A binder for this site on a bacterial BrnT family toxin has to satisfy several kinds of chemistry in a small space. The target presents a strand with backbone groups available for hydrogen bonding, a neighbouring patch of aromatic and aliphatic side chains, and a rim bearing charges of both signs. The binder here is a nanobody, numbered sequentially along its chain rather than by an antibody scheme. All structures and effects on binding are computed, not measured.

Target sequence: MEFEWDDDKAAANLRKHGVAFEDAVRVFFDPLAIREQDRVVDGEERWQIIGTIGGYTLLLVAHTTTDQNNGKELIRIISARKAEKIERRRYEAS

Starting nanobody: EVQLQASGGGFVQPGGSLRLSCAASGYTFKYFDMGWFRQAPGKEREFVSAIDSNSDGRTYYADSVKGRFTISRDNSKNTVYLQMNSLRAEDTATYYCAPVALVQGGWINVFPDYWGQGTQVTVSS

Backbone model:
Amino acid sequence: MEFEWDDDKAAANLRKHGVAFEDAVRVFFDPLAIREQDRVVDGEERWQIIGTIGGYTLLLVAHTTTDQNNGKELIRIISARKAEKIERRRYEAS
Amino acid sequence: EVQLQASGGGFVQPGGSLRLSCAASGYTFKYFDMGWFRQAPGKEREFVSAIDSNSDGRTYYADSVKGRFTISRDNSKNTVYLQMNSLRAEDTATYYCAPVALVQGGWINVFPDYWGQGTQVTVSS
């Protein structure tokens, strides 16, 4: 997997939610992570992933995905925040 | 828990060679890109080399080591290697291995709490 984002959105997300996109990348390597399609907007699939970055920190990360010619998935991070109570329950039930 | 154990460092003269090894555990090694980083005293940790997880394993090198260092991996042993040839004094550092991802700022350790102790390489006449 390769990762990208808009730097202005990353800075805004850090100010609003206290989550750096560099840290949010780690969610994609949680073997217990829950991925689900959120919606399709203008032919672009929008996804959410719920996973841990270590300790008790559980994140919800909104992203898109694109298959690349090199065989690697390209993940664009849109937003990242701490999981809410209902999202934590879903993660713990899985 | 993720564990990363680098070894094979030592004292070597300029122009010499060393082969570093890194044994990994606590995750499914074959699904991860692997990389080497180094940190000299008083300097920031810097990227050295990476190798893709797939069978054709693309390799990546910092400009300062290209042509002198060769990264390889053995998925059956959960091990990544760094063959270092034509060593120079500026290669003196502690060398660390990690599972990596390419992000918009370069290569990062995807498990940043698990750098391990590294292995010391000292190149001196």
């Amino acid at each position: 997997m390769e990762f990208e984002w808009d730097d202005d959105k990353a800075a805004a997300n850090l100010r609003k939610h206290g989550v750096a996109f560099e840290d949010a990348v780690r969610v994609f390597f949680d073997p217990l992570a829950i991925r689900e399609q959120d919606r399709v907007v203008d032919g672009e699939e929008r996804w959410q992933i719920i996973g841990t970055i270590g300790g008790y920190t559980l994140l919800l990360v909104a992203h898109t995905t694109t298959d690349q010619n090199n065989g690697k998935e390209l993940i664009r991070i849109i937003s990242a925040r701490k999981a809410e109570k209902i999202e934590r329950r879903r993660y713990e039930a899985s | 828990e993720v564990q990363l154990q680098a070894s094979g460092g030592g004292f070597v003269q300029p122009g010499g060679s060393l082969r570093l090894s890194c044994a990994a555990s606590g995750y499914t090694f074959k699904y991860f890109d692997m990389g080497w980083f180094r940190q000299a005293p008083g300097k920031e940790r810097e990227f050295v080399s990476a190798i893709d997880s797939n069978s054709d394993g693309r390799t990546y090198y910092a400009d300062s080591v290209k042509g002198r260092f060769t990264i390889s991996r053995d998925n059956s042993k959960n091990t990544v290697y760094l063959q270092m040839n034509s060593l120079r004094a500026e290669d003196t550092a502690t060398y660390y291995c990690a599972p990596v991802a390419l992000v918009q700022g370069g290569w990062i350790n995807v498990f940043p709490d698990y750098w391990g102790q590294g292995t010391q390489v000292t190149v001196s006449s």

In the starting model, CDR3 residues L102 and Q104 pair with the backbone of target F3, while A101 and V103 rest against its side chain. Binder F32, A101, V110 and F111 gather around target F29, and binder D33 and D52 form salt bridges with target K72. Each variant is made from the running best, initially this design.

The variant combining F32→Y in CDR1 with R58→T in CDR2 is predicted to underperform the running best. Tyrosine still leans on target F29, threonine gives up the arginine's glancing contact with target N70, and binder N109 gains a backbone hydrogen bond to target R26. These small changes do not show which swap is responsible.

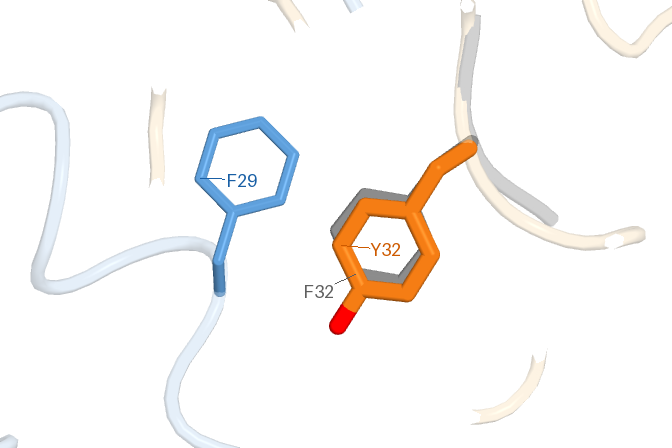
F32→Y beside target F29, with the old side chain in gray, the new one in orange and target residues in blue. Here and below, any dashes link polar atoms that lie close in one sampled model; the text counts only contacts that most of the models share.

Consider F111→V in CDR3. Predicted affinity rises sharply, and this variant becomes the running best. Valine loses the phenylalanine's contact with target F29, but binder R58 now lies against target N70 and hydrogen-bonds to its backbone, while binder Q104 reaches target E4. Removing the bulky ring may let the rest of the interface settle more closely.

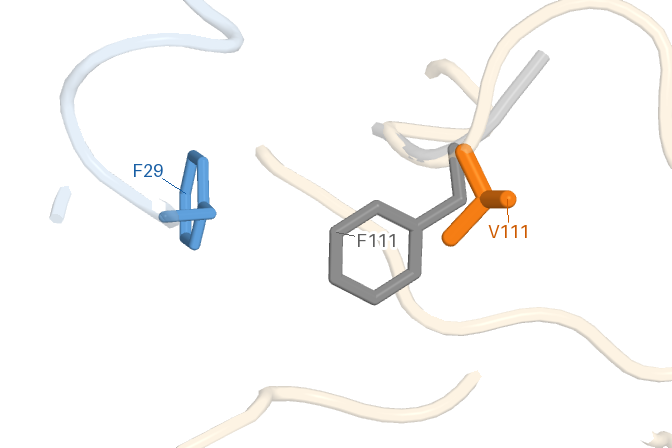
F111→V beside target F29.

The predicted outcome of R58→Q for engagement of the target is a loss. Glutamine keeps neither the hydrogen bond nor the packing at target N70, and a new salt bridge from binder D113 to target R26 does not compensate. Reaching this target loop seems to take arginine's length and terminal hydrogen-bond donors.

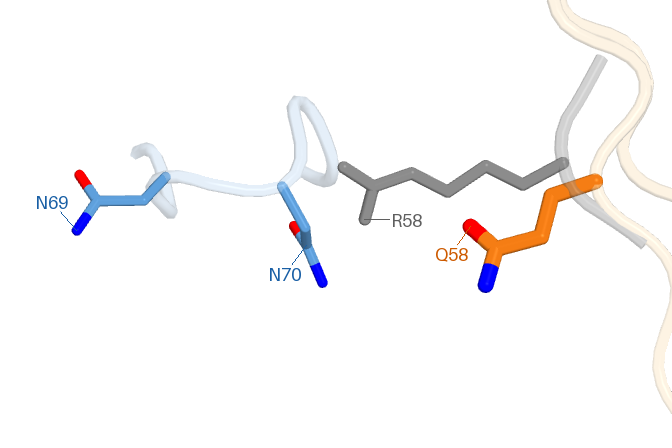
R58→Q with target N69 and N70.

With F32→Y and R58→G together, the nanobody is expected to be a far worse binder. The original residues meet target F29 and N70 respectively, but the variant cannot be placed reliably on the target. Its contacts are therefore unknown, and this comparison cannot divide the loss between the swaps.

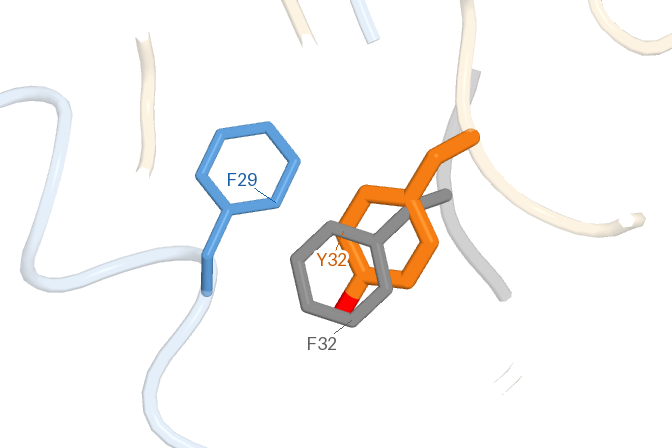
F32→Y with target F29.

Q104→W in CDR3 is predicted to underperform the running best by a wide margin. Besides pairing with the backbone of target F3, the glutamine lies along E4 and W5 and hydrogen-bonds to the W5 backbone and to D7. No dependable arrangement emerges for tryptophan, whose large ring presumably cannot reproduce this polar fit.

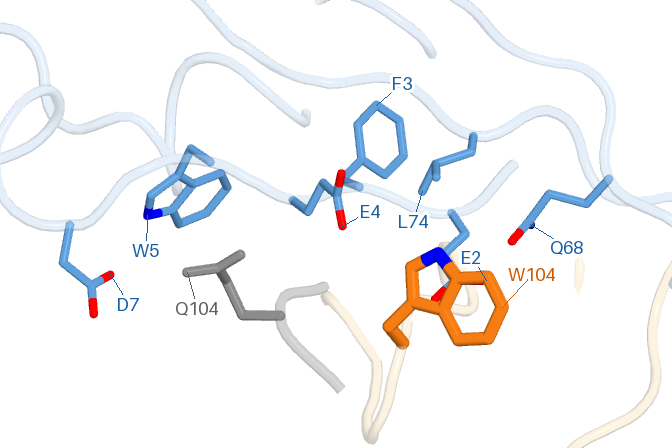
Q104→W laid onto the earlier design's pose, with target residues including F3, E4, W5 and D7.

Consider N54→Q in CDR2, which lowers modelled affinity relative to the running best. Asparagine only grazes target G71, and the longer amide finds no lasting partner. So faint a contact does little to explain the result.

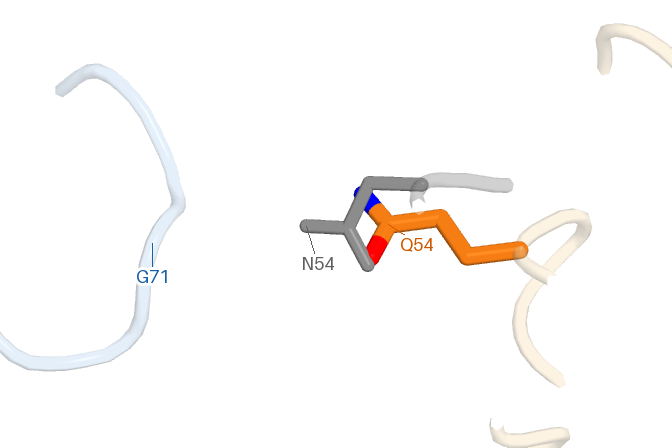
N54→Q near target G71.

For N54→T, the computed outcome is a loss of engagement. Threonine does not retain the light touch on target G71, and binder R58 loses its hydrogen bond to the target N70 backbone. Asparagine may help shape CDR2 in a way that neither glutamine nor threonine does.

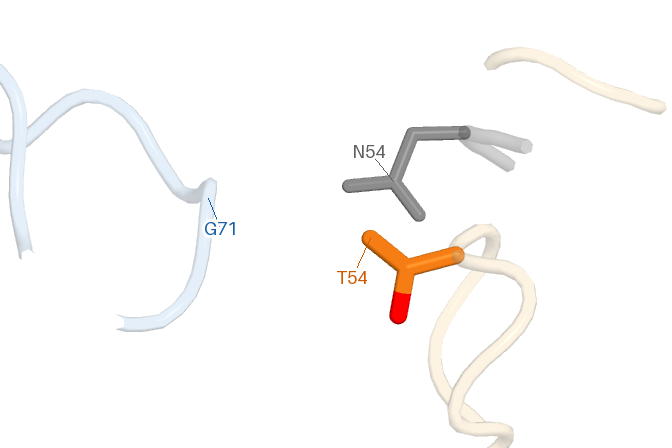
N54→T near target G71.

D33→P in CDR1 gives what is predicted to be a worse binder. The salt bridge to target K72 disappears, and proline merely brushes target F29. The nanobody also shifts, taking its R58 out of contact with target N70. Both the missing charge and proline's constrained backbone could contribute.

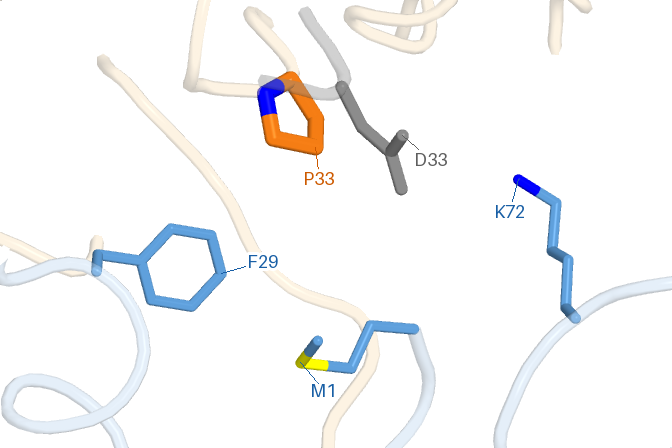
D33→P with target M1, F29 and K72.

V103→L in CDR3 falls far short of the running best in predicted binding. Valine nestles among target F3, W5 and V25, whereas the leucine variant has no well-defined position on the target. Since both side chains are hydrophobic, size or shape is the likely difficulty.

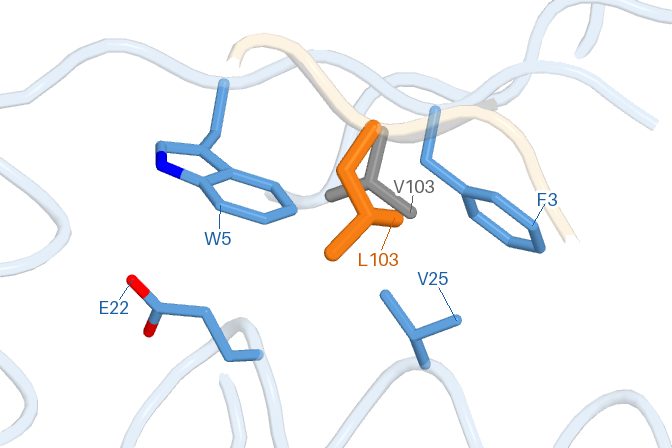
V103→L among target F3, W5, E22 and V25.

Consider R58→G on its own. Predicted affinity is lowered. As with glutamine, the hydrogen bond and packing at target N70 vanish while binder D113 gains a salt bridge to target R26. The loss is smaller than when F32→Y accompanies this swap, suggesting that the tyrosine adds a cost in that pairing.

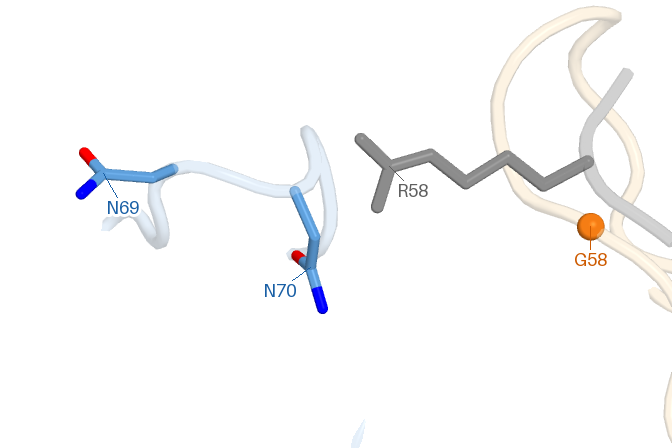
R58→G with target N69 and N70.

The modelled effect of D52→E in CDR2 is weaker engagement. Glutamate preserves the salt bridge with target K72 and adds packing against it, but binder R58 loses its hold on target N70. The extra methylene plausibly alters the spacing between CDR2 and the target loop, so that conserving charge is not enough.

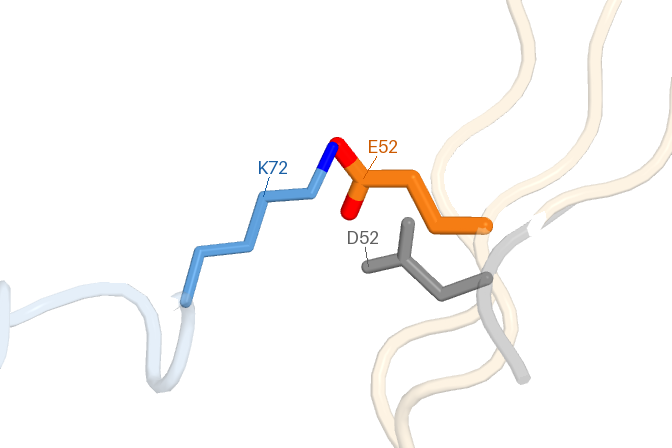
D52→E beside target K72.

A101→Q in CDR3 is expected to make a far worse binder. Alanine's methyl group sits against the rings of target F3 and F29, and no trustworthy complex is obtained with glutamine. A longer, polar side chain is probably hard to accommodate in this aromatic setting.

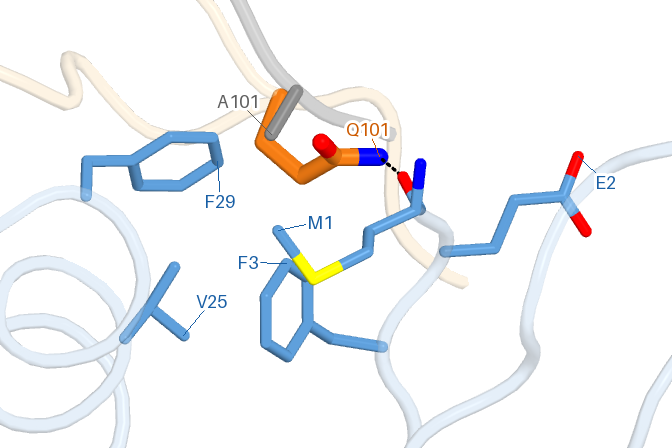
A101→Q with target M1, E2, F3, V25 and F29.

The variant pairing F32→Y with L102→K in CDR3 roughly matches the running best in predicted binding, and is not carried forward. Tyrosine stays on target F29, and lysine, like leucine, lies against target E2 and pairs with the F3 backbone. Binder I108 gains contact with target V25 and binder P112 with target I53, perhaps offsetting the packing lost by binder R58 on target N70 and by binder Q104 on target E4.

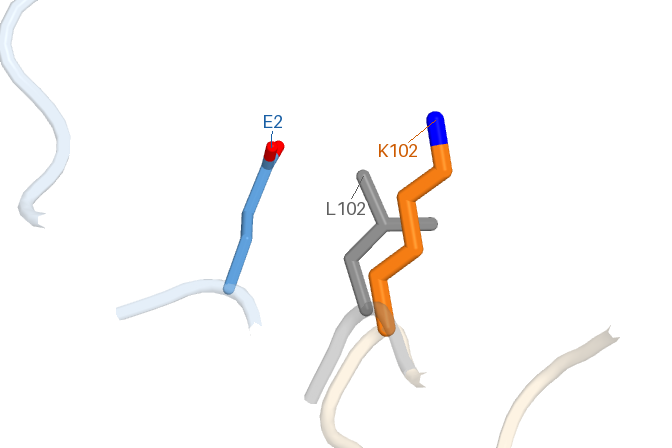
L102→K beside target E2.

Consider V103→I. Computed affinity drops steeply. Isoleucine keeps valine's contacts with target F3, W5 and V25 and extends to E22, while binder I108 also meets target V25. The contacts alone do not explain the loss, although the result with leucine supports the inference that there is little room for another carbon here.

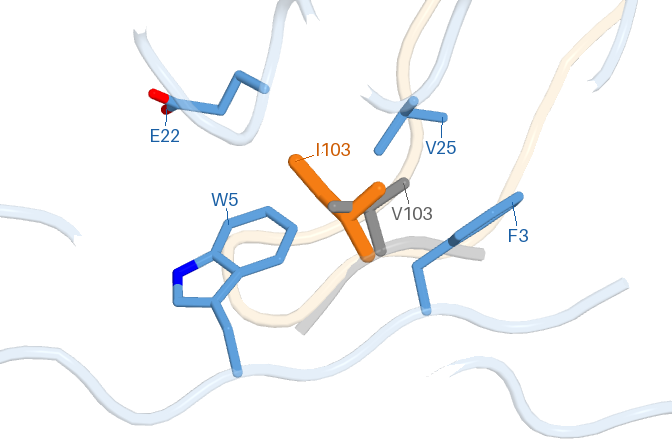
V103→I among target F3, W5, E22 and V25.

The outcome of L102→G is a large predicted loss of engagement. The backbone hydrogen bond to target F3 survives, but packing on target E2 is gone, as are the contacts of binder R58 with target N70 and binder Q104 with target E4. New contacts with target V25 and I53 do not make up the difference. Glycine may leave this segment too flexible to lie firmly along the target strand.

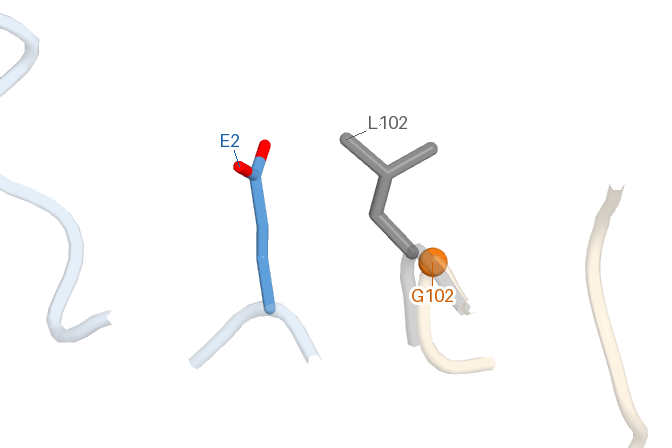
L102→G beside target E2.

L102→K together with G106→K, both in CDR3, is predicted to give a better binder, and both swaps join F111→V in the running best. K102 retains the packing on target E2 and the backbone bond to F3, while position 106 has no persistent contact before or after. Added positive charge may suit the acidic stretch around target E2, E4 and D7, but neither swap is tested alone, so the gain belongs to the pair.

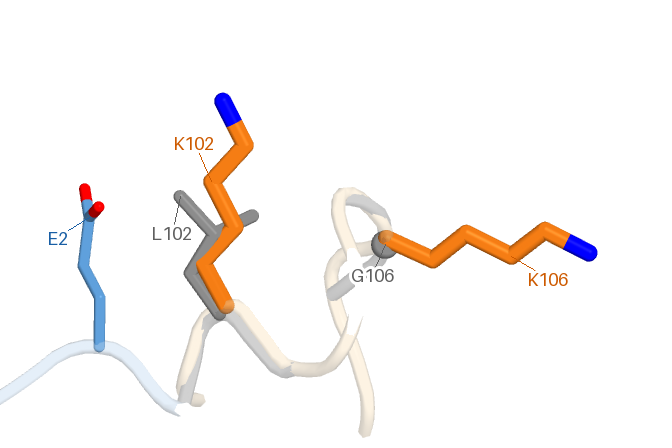
L102→K and G106→K with target E2.

V103→Y is predicted to underperform the running best severely. Valine's fit against target F3, W5 and V25 gives way to a complex too uncertain to interpret. As with leucine and isoleucine, the result is consistent with a recess that admits nothing larger than valine.

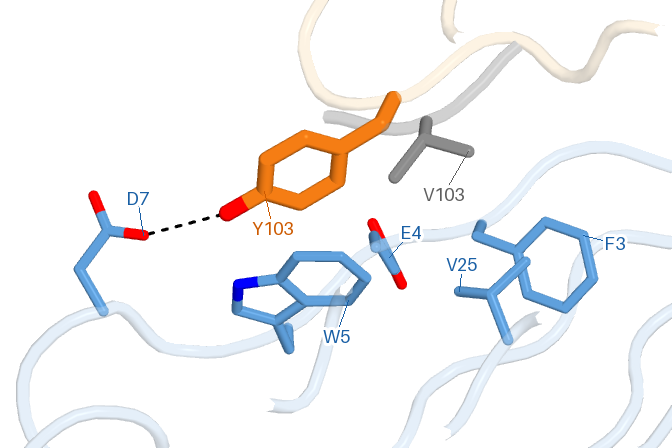
V103→Y with target F3, E4, W5, D7 and V25.

Consider Q104→L, which greatly lowers predicted affinity. Leucine maintains the backbone pairing with target F3 and the packing along E4 and W5, but loses the hydrogen bonds to the W5 backbone and to D7. Because the other contacts persist, glutamine's side-chain amide appears to be what matters, in keeping with the tryptophan result.

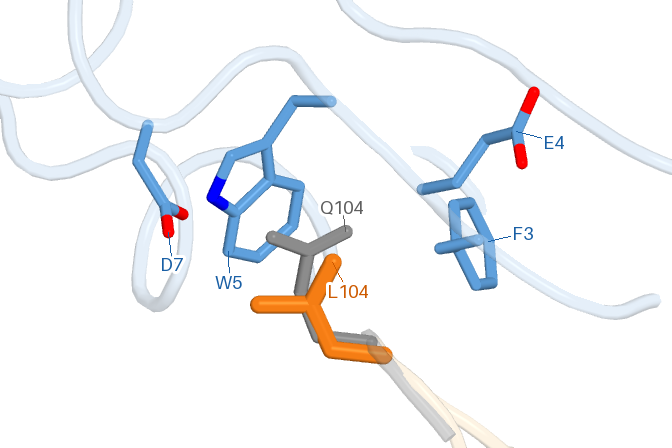
Q104→L with target F3, E4, W5 and D7.

For V111→K, the predicted outcome is improved engagement, and the variant becomes the running best. Valine makes no sustained contact, and lysine only skims target F29, so direct contacts hardly account for the gain. A flexible, charged residue may suit a largely exposed position, or add longer-range attraction to a target that is acidic overall.

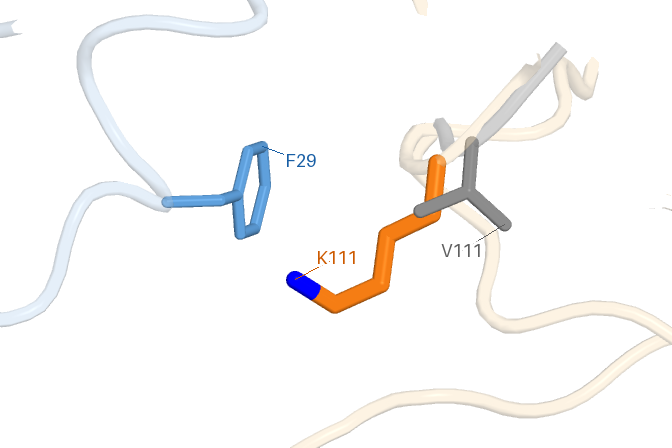
V111→K near target F29.

The best design overall thus differs from the start by L102→K, G106→K and F111→K. It is predicted to bind far better than the starting nanobody, and its interface is modelled with confidence.

Final nanobody: EVQLQASGGGFVQPGGSLRLSCAASGYTFKYFDMGWFRQAPGKEREFVSAIDSNSDGRTYYADSVKGRFTISRDNSKNTVYLQMNSLRAEDTATYYCAPVAKVQGKWINVKPDYWGQGTQVTVSS

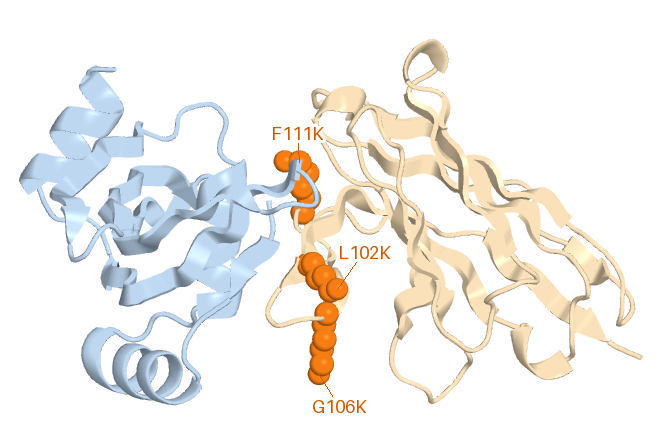
The final complex, with the target in pale blue, the binder in pale orange and the side chains that differ from the start as orange spheres.

The predictions favor a binder that lays CDR3 residues 101 to 104 along the target strand and pairs with the backbone of F3. Within that segment they favor a small alanine at 101 against target F3 and F29, a residue with a substantial side chain such as leucine or lysine at 102 over target E2, valine at 103 among target F3, W5 and V25, and glutamine at 104 to hydrogen-bond with target W5 and D7. Around this core, the short acids D33 and D52 hold target K72, the long R58 reaches target N70, F32 and V110 cover target F29, and P112 and D113 meet target R26. Asparagine is preferred at 54 despite its slight contact, and lysines are favored at 111 and, jointly, at 102 and 106, though none forms a modelled salt bridge.

The swaps to avoid are those that enlarge 101 or 103, put glycine at 102, remove the amide at 104, shorten 58, lengthen the acid at 52 or replace the acid at 33 with proline. Added contact is no guarantee on this surface: phenylalanine at 111 and isoleucine at 103 each touch more of the target than valine does, yet each is predicted to bind far less well.